The site on this target, an HMA domain-containing protein from Alphaproteobacteria, posed a mixed chemical problem. Its nonpolar methionine, valine and alanine side chains lay among aspartates and glutamates, so a binder had to cover a greasy surface beside charges that are costly to separate from water.

The target sequence: MTTFSIPEMSCGHCKAKIEDAVMDADEGAVIAFDMDAREVEIDSTLDTAALADAIKAAGYETRLKT

The starting binder, a 120-residue nanobody: QVQLQESGGGLVQPGGSLRLSCAASGFTLSEYLLYWVRQAPEKGLEWVSTITSRRNSTYYKDSVKGRFTVSRDNAKNTLYLQMNSLKPEDAAQYYCATIRIRNGRSEEYRGQGTQVTVSS

Co-folded model of the target and the binder:
Amino acid sequence: MTTFSIPEMSCGHCKAKIEDAVMDADEGAVIAFDMDAREVEIDSTLDTAALADAIKAAGYETRLKT
Amino acid sequence: QVQLQESGGGLVQPGGSLRLSCAASGFTLSEYLLYWVRQAPEKGLEWVSTITSRRNSTYYKDSVKGRFTVSRDNAKNTLYLQMNSLKPEDAAQYYCATIRIRNGRSEEYRGQGTQVTVSS
């Protein structure tokens, strides 16, 4: 379970892009959003770097929250 | 109060079809990523299929691709799993689920499940 802070995630369009990016990288991933905190929680078989790379490729900077 | 209730399971022969339903109350389905998981006896939970929140992109475990179709009816606030060409290895208790974040805490919501049995 990996949590990222994504400061630029401000709307439903951003949420949808991030969902698609993560699901395309790991079709079995589970994703939950906290839009007020601009955070995403991901349960995936991919490691933290791979998840961050997928979200960055979609256009969003991430910060790992531990 | 958020609730998910699965239905539509039953006994079918190999090659048969079933459509599972997941009725939601207390929240709007279209706002959440929703997924189907299944559990056979003495096995862990196995992911089957996912539908994303806004774009309705669909994703499937390789072993069910081409046989299963996940869909959502927003007017009925219901998620469906159409299962065709069923095989004995598909027999399991099927659950629909989502995760919500409330007050900074993630909470998984999952129904009681519906049993699918495939036997000759």
């Amino acid at each position: 379970m990996t949590t990222f802070s994504i400061p630029e995630m401000s709307c439903g369009h951003c949420k949808a892009k991030i969902e698609d990016a993560v699901m395309d990288a790991d079709e079995g991933a589970v994703i939950a959003f906290d839009m007020d905190a601009r955070e995403v929680e991901i349960d995936s078989t991919l490691d933290t770097a791979a998840l961050a790379d997928a979200i960055k490729a979609a256009g969003y900077e991430t910060r790992l929250k531990t | 109060q958020v609730q998910l209730q699965e239905s539509g399971g039953g006994l079918v022969q190999p090659g048969g079809s079933l459509r599972l339903s997941c009725a939601a109350s207390g929240f709007t389905l279209s706002e959440y990523l929703l997924y189907w998981v299944r559990q056979a006896p003495e096995k862990g939970l196995e992911w089957v299929s996912t539908i994303t929140s806004r774009r309705n992109s669909t994703y499937y475990k390789d072993s069910v691709k081409g046989r299963f179709t996940v869909s959502r009816d927003n007017a009925k606030n219901t998620l469906y799993l159409q299962m065709n060409s069923l095989k004995p290895e598909d027999a399991a208790q099927y659950y629909c689920a989502t995760i919500r974040i409330r007050n900074g805490r993630s909470e998984e919501y999952r129904g009681q499940g519906t049993q699918v049995t495939v036997s000759s």

All structures and outcomes here were computed, not measured, and real binding may differ. Numbering runs sequentially along each chain.

Initially, the nanobody's CDR2 lay along the target helix bearing Glu19, Asp20, Met23 and Asp24, while CDR3 met the strands and CDR1 touched both. Each candidate changed the incumbent, the best nanobody so far, and its changes were carried forward only if it took over.

## Candidate 1

Given glutamine in place of Leu33 and glycine in place of Ser57, the model expected diminished binding. Leu33 had rested against the target's Met23 and Ile31, and Ser57 had hydrogen-bonded to its Asp20. No reliable pose emerged; either added polarity on a nonpolar patch or the missing hydroxyl could have been responsible.

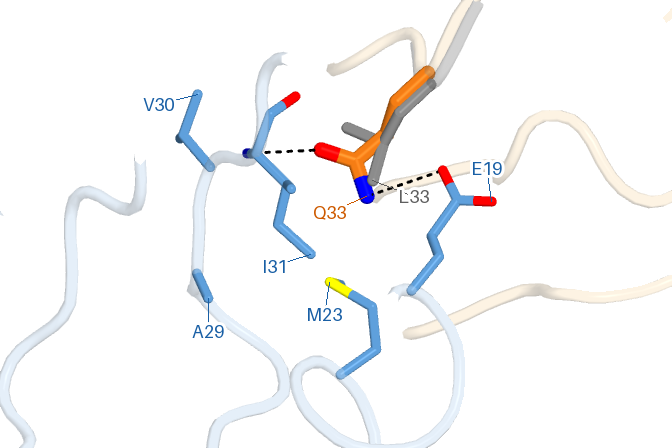
Glutamine (orange) in place of Leu33 (gray), with target residues including Met23 and Ile31 (blue). Only one of the repeated predictions is pictured each time, with dashes for its possible hydrogen bonds; a bond that most other predictions lack is treated as absent in the text.

## Candidate 2

The takeaway for valine in place of Tyr59 and tyrosine in place of Gly104 was that predicted binding held steady. Tyr59 had covered the target's Met23 and Glu27 and hydrogen-bonded to Asp24, while Gly104 had grazed Asp34. The nanobody now docked differently, with Val59 against target Gly12 and Tyr104 against target Ala25, Asp53 and Ala54, so the tie said little about the original interface.

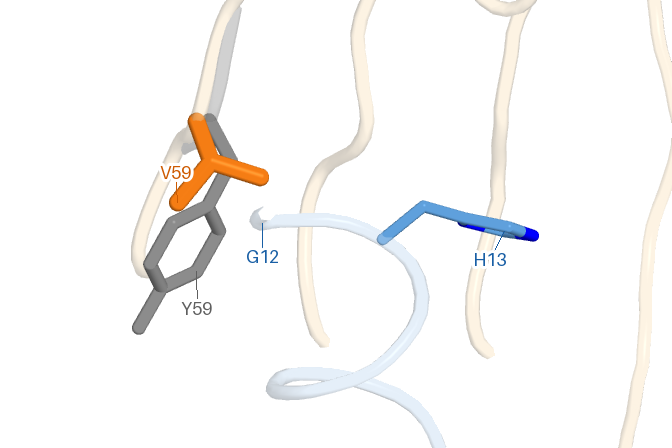
Valine in place of Tyr59 near target Gly12 and His13, with the old binder laid onto the new pose.

## Candidate 3

Histidine in place of Thr50 and serine in place of Ile101 appeared to impair modelled binding severely. Thr50 had touched target Met23, and Ile101 had lain across target Ala32, Phe33 and Asp34. The candidate could not be placed confidently. Histidine may have crowded the methionine, or serine may have left the strand uncovered.

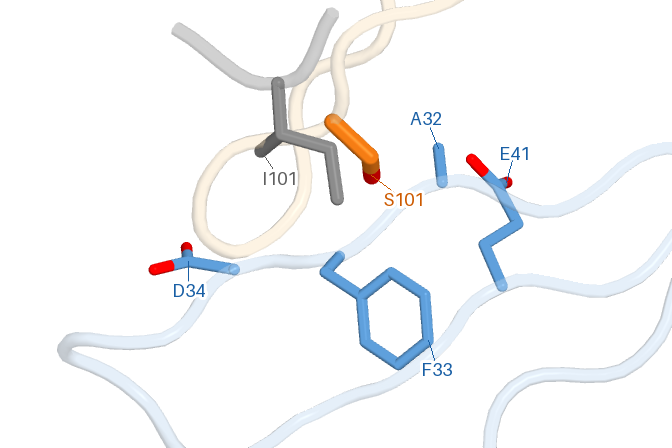
Serine in place of Ile101, overlaid on the earlier pose, near target Ala32, Phe33 and Asp34.

## Candidate 4

The predicted outcome of serine in place of Thr52 was a less stable complex. This CDR2 threonine had only brushed the target's Glu19, Asp20 and Met23, yet removing its methyl group left the pose uncertain. Such light contacts did not explain the loss.

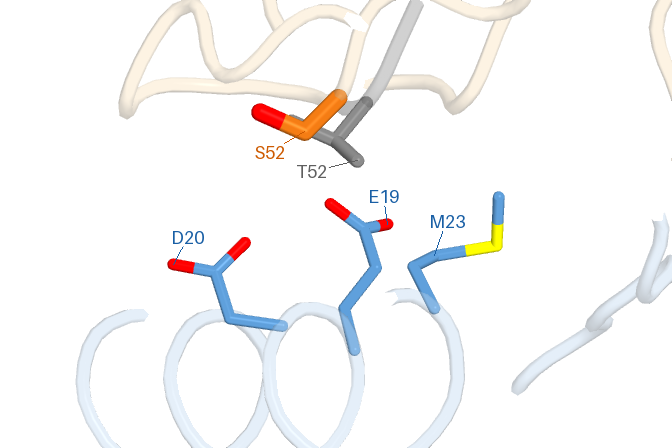
Serine in place of Thr52 beside target Glu19, Asp20 and Met23.

## Candidate 5

With arginine in place of Tyr59, computed binding came out about equal to the incumbent's. Arginine still covered the target's Met23 and Glu27, and a salt bridge replaced the hydrogen bond to Asp24. However, binder Leu33 lost touch with target Met23, perhaps offsetting any gain.

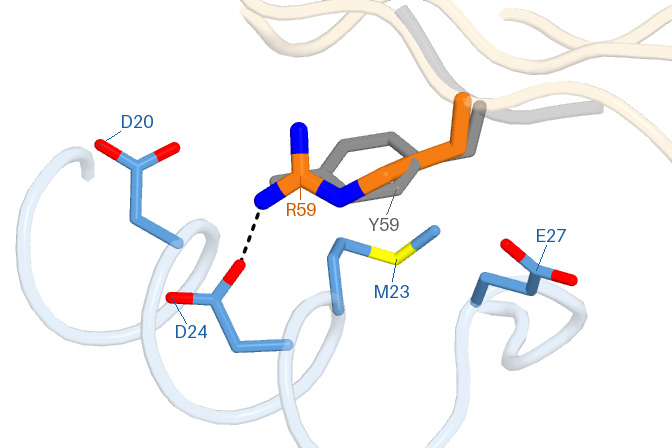
Arginine in place of Tyr59 beside target Met23, Asp24 and Glu27.

## Candidate 6

Given glycine in place of Arg55 and aspartate in place of Ile101, weaker binding was expected. Arg55 had leaned on target Ala16 and formed a salt bridge with Asp20, which glycine could not do. Aspartate also put negative charge where isoleucine had touched target Asp34. Either could have hurt, and no dependable pose distinguished them.

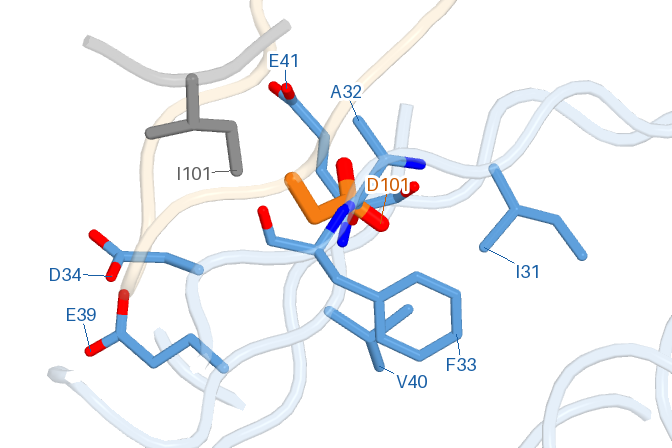
Aspartate in place of Ile101, overlaid on the earlier pose, near target Asp34, Glu39 and Glu41.

## Candidate 7

For lysine in place of Thr52, the takeaway was that predicted binding deteriorated. Threonine had skimmed the target's Glu19 and Asp20, but a positive charge here yielded no trustworthy pose. The long side chain may not have fitted.

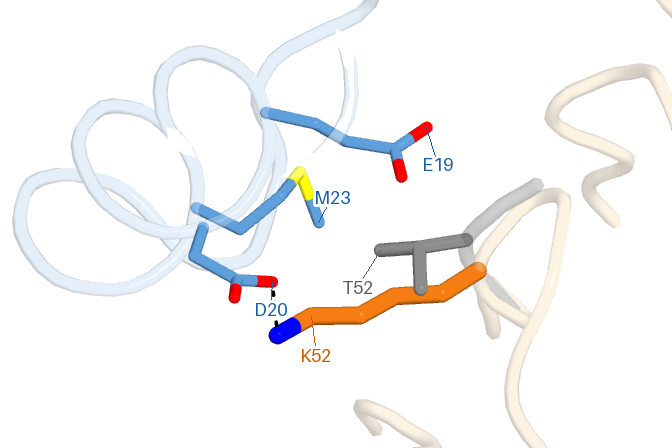
Lysine in place of Thr52 beside target Glu19, Asp20 and Met23.

## Candidate 8

Isoleucine in place of Tyr59 and tryptophan in place of Ile101 appeared to impair binding in the model. Isoleucine could not reproduce tyrosine's hydrogen bond to target Asp24, and tryptophan may have been too bulky over target Ala32, Phe33 and Asp34. With the docking unresolved, both explanations remained conjecture.

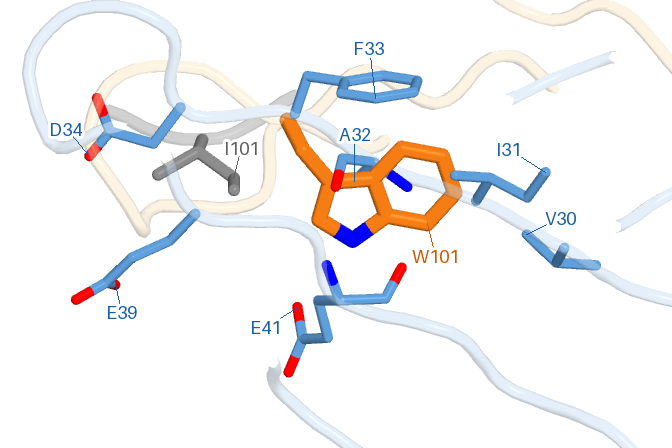
Tryptophan in place of Ile101, overlaid on the earlier pose, near target Ala32, Phe33 and Asp34.

## Candidate 9

Histidine in place of Arg55 left the predicted stability of the complex essentially unchanged. It kept the contact with target Ala16 and traded the salt bridge with Asp20 for packing and a hydrogen bond. A polar partner for that aspartate apparently sufficed.

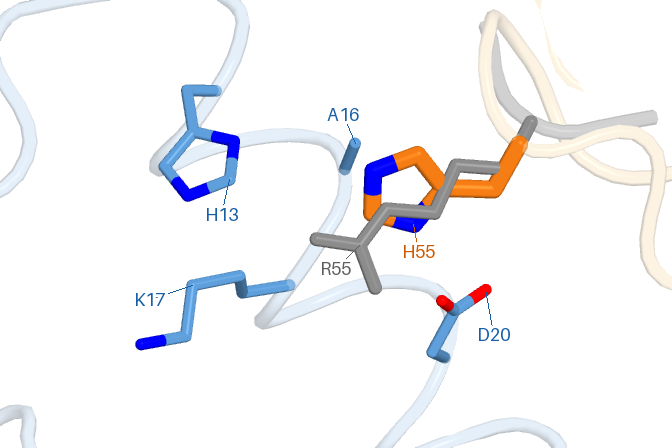
Histidine in place of Arg55 beside target Ala16 and Asp20.

## Candidate 10

With valine in place of Thr52 and histidine in place of Arg55, modelled binding came out weaker than the incumbent's. Both positions had faced the target helix around Asp20, and the new pose was uncertain. Since histidine alone had been tolerated, suspicion fell on valine, which has threonine's shape but lacks its hydroxyl.

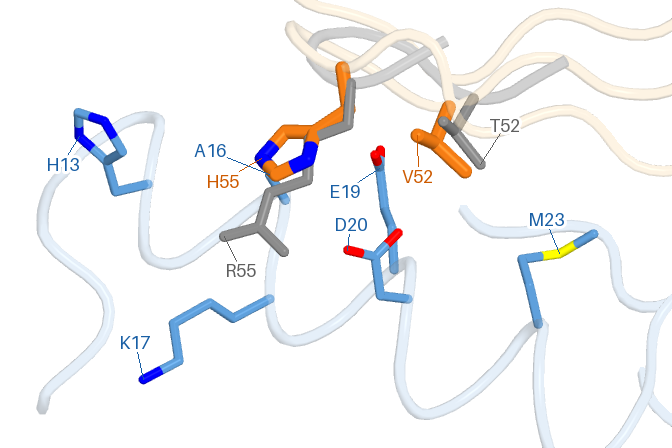
Valine in place of Thr52 and histidine in place of Arg55, near target Ala16, Glu19 and Asp20.

## Candidate 11

Given arginine in place of Ser57 and leucine in place of Ile99, the model expected improved binding. Where serine had hydrogen-bonded to target Asp20, arginine lay against it and formed salt bridges with both Asp20 and Asp24. Leucine kept isoleucine's contacts with target Val30 and Ala32. Charge pairing plausibly helped, although neither change was tested alone. This candidate became the incumbent.

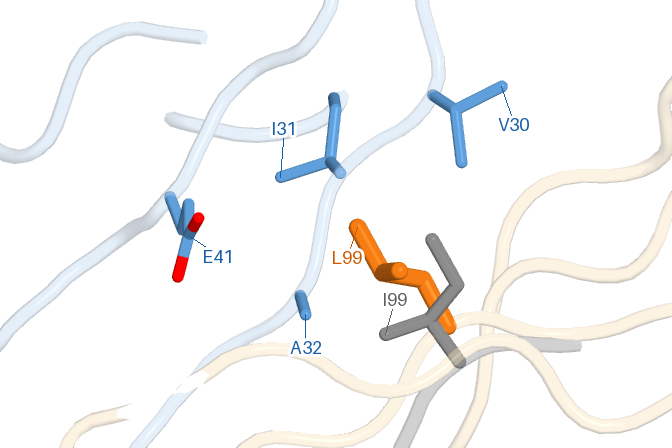
Leucine in place of Ile99 beside target Val30 and Ala32.

## Candidate 12

The takeaway for arginine in place of Tyr32 and glutamate in place of Arg100 was that predicted binding deteriorated sharply. Binder Tyr32 had made no lasting target contact, and Arg100 had only grazed target Ala32. No convincing pose remained, which those contacts did not explain; the residues may have supported the binding loops.

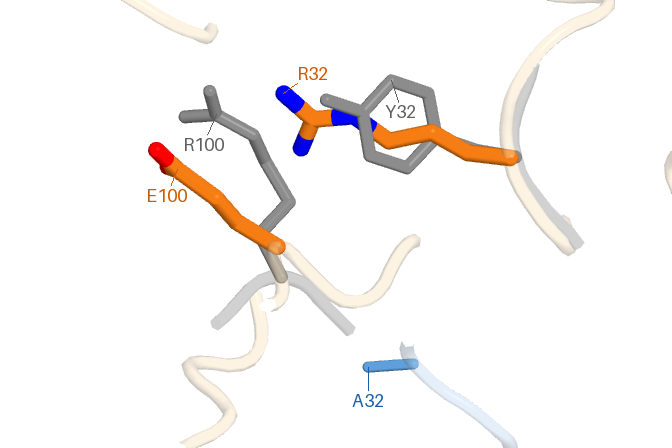
Arginine in place of Tyr32 and glutamate in place of Arg100, overlaid on the earlier pose, near target Ala32.

## Candidate 13

Methionine in place of Leu34 and glycine in place of Asn56 appeared to improve computed binding. Neither position held a steady target contact before or after, so any explanation was indirect, perhaps better internal packing or an easier CDR2 turn. Both changes passed into the new incumbent.

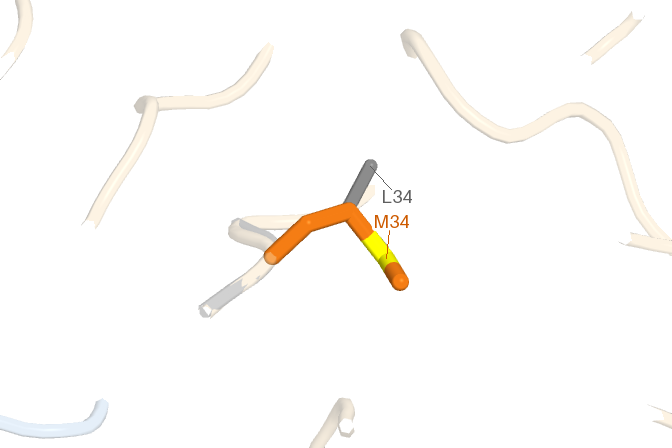
Methionine in place of Leu34, with no target residue close enough to draw.

## Candidate 14

The modelled outcome of leucine in place of Ser53 was a destabilized complex. Leucine kept the backbone hydrogen bond to target Glu19 and nestled against Glu19 and Phe33, but lost serine's side-chain hydrogen bond. Binder Glu31 also lost its backbone hydrogen bond to target Lys15, and binder Arg55 left target Ala16. The new packing apparently could not compensate.

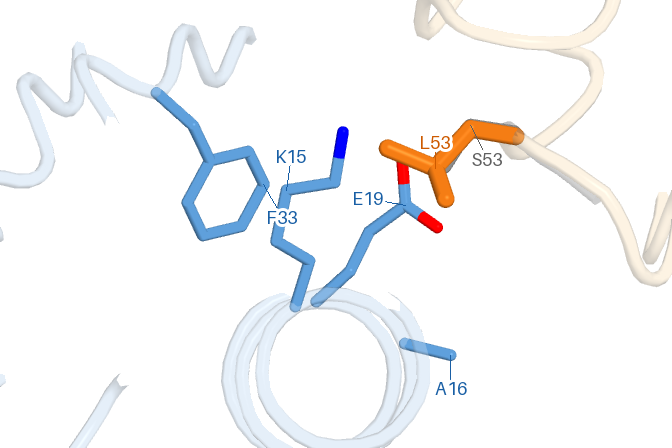
Leucine in place of Ser53 beside target Glu19 and Phe33.

## Candidate 15

With arginine in place of Tyr35 and lysine in place of Tyr59, predicted binding came out far weaker than the incumbent's. Arginine still touched target Val30, setting a charged residue against a nonpolar one. Lysine stayed on target Met23 and Glu27 without bonding to Asp24, and binder Lys65 lost its salt bridge to Glu27. Any of these could have contributed.

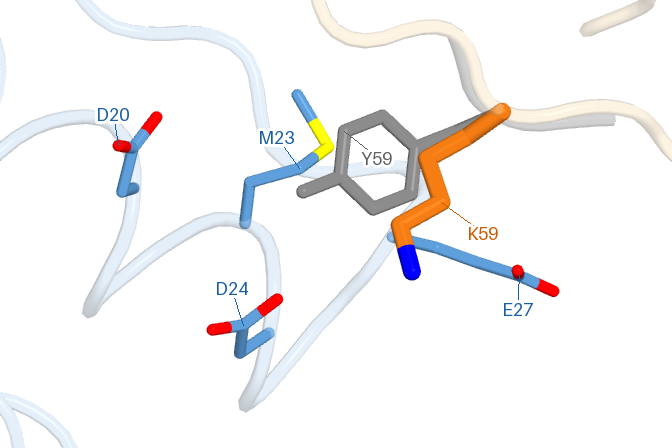
Lysine in place of Tyr59 beside target Met23, Asp24 and Glu27.

## Candidate 16

Given tyrosine in place of Ile101, the model expected stronger binding. The ring kept target Ala32 and Asp34, gave up Phe33, and reached Thr3, Glu39 and Glu41, with a hydrogen bond to Glu39. Binder Asn103 also gained a backbone hydrogen bond to target Asp34. A flat ring with a polar tip seemed to suit this acid-edged surface, and the candidate became the incumbent.

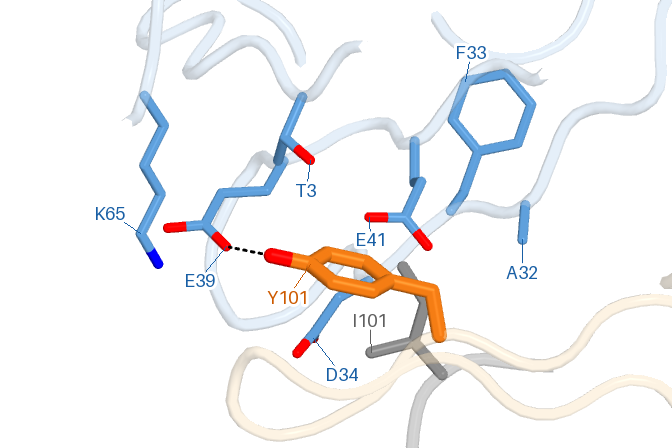
Tyrosine in place of Ile101 beside target Thr3, Asp34, Glu39 and Glu41.

## Candidate 17

For lysine in place of Thr52 and valine in place of Tyr101, the takeaway was a steep fall in predicted binding. Thr52 had by now settled against target Glu19, and lysine there had already fared poorly. Valine lacked tyrosine's reach and its hydroxyl for target Glu39. No reliable pose emerged, and both changes may have hurt.

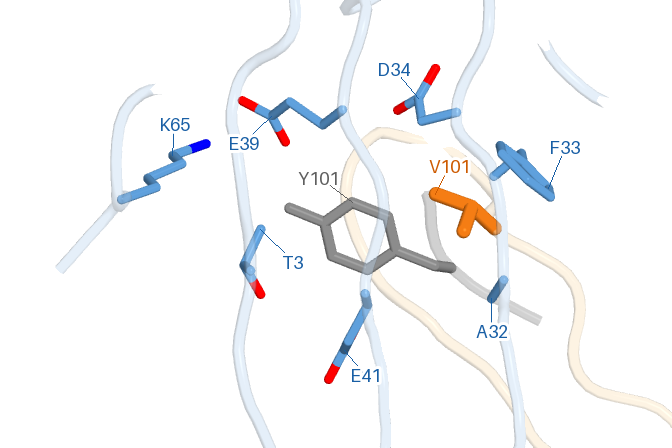
Valine in place of Tyr101 near target Thr3, Asp34, Glu39 and Glu41.

## What the predictions favored

The best design was candidate 16, with predicted binding far better than at the start. It carried the new residues Met34, Gly56, Arg57, Leu99 and Tyr101.

Its sequence: QVQLQESGGGLVQPGGSLRLSCAASGFTLSEYLMYWVRQAPEKGLEWVSTITSRRGRTYYKDSVKGRFTVSRDNAKNTLYLQMNSLKPEDAAQYYCATLRYRNGRSEEYRGQGTQVTVSS

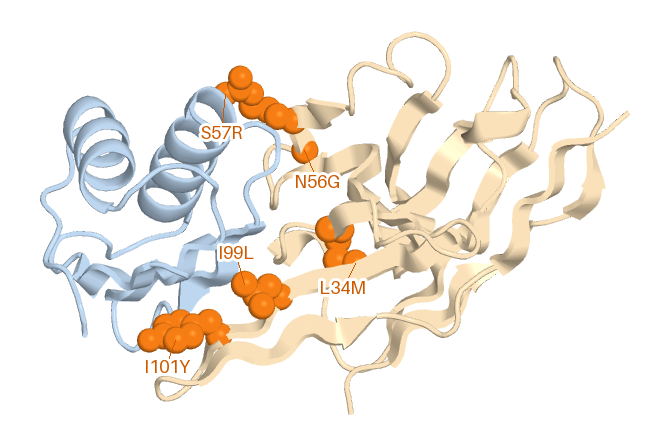
The final complex, with the target pale blue, the binder pale orange and the changed side chains as orange spheres.

Along the target's acidic helix, the predictions favored hydrogen-bond donors and well-placed positive charges: binder Ser53 for target Glu19, arginine or histidine at 55 for Asp20, Arg57 for Asp20 and Asp24, and tyrosine or arginine at 59 for Asp24. They favored uncharged cover from binder Leu33, Tyr35, Thr50 and Leu99 over the target's Met23, Val30, Ile31 and Ala32, and tyrosine at 101 across the strands to target Glu39.

They disfavored every replacement tried for binder Thr52, as well as leucine at 53. On the weaker evidence of paired changes, they also argued against glutamine at 33, arginine at 35, small, acidic or oversized side chains at 101, and disturbing binder Tyr32 and Arg100, however little those touched the target.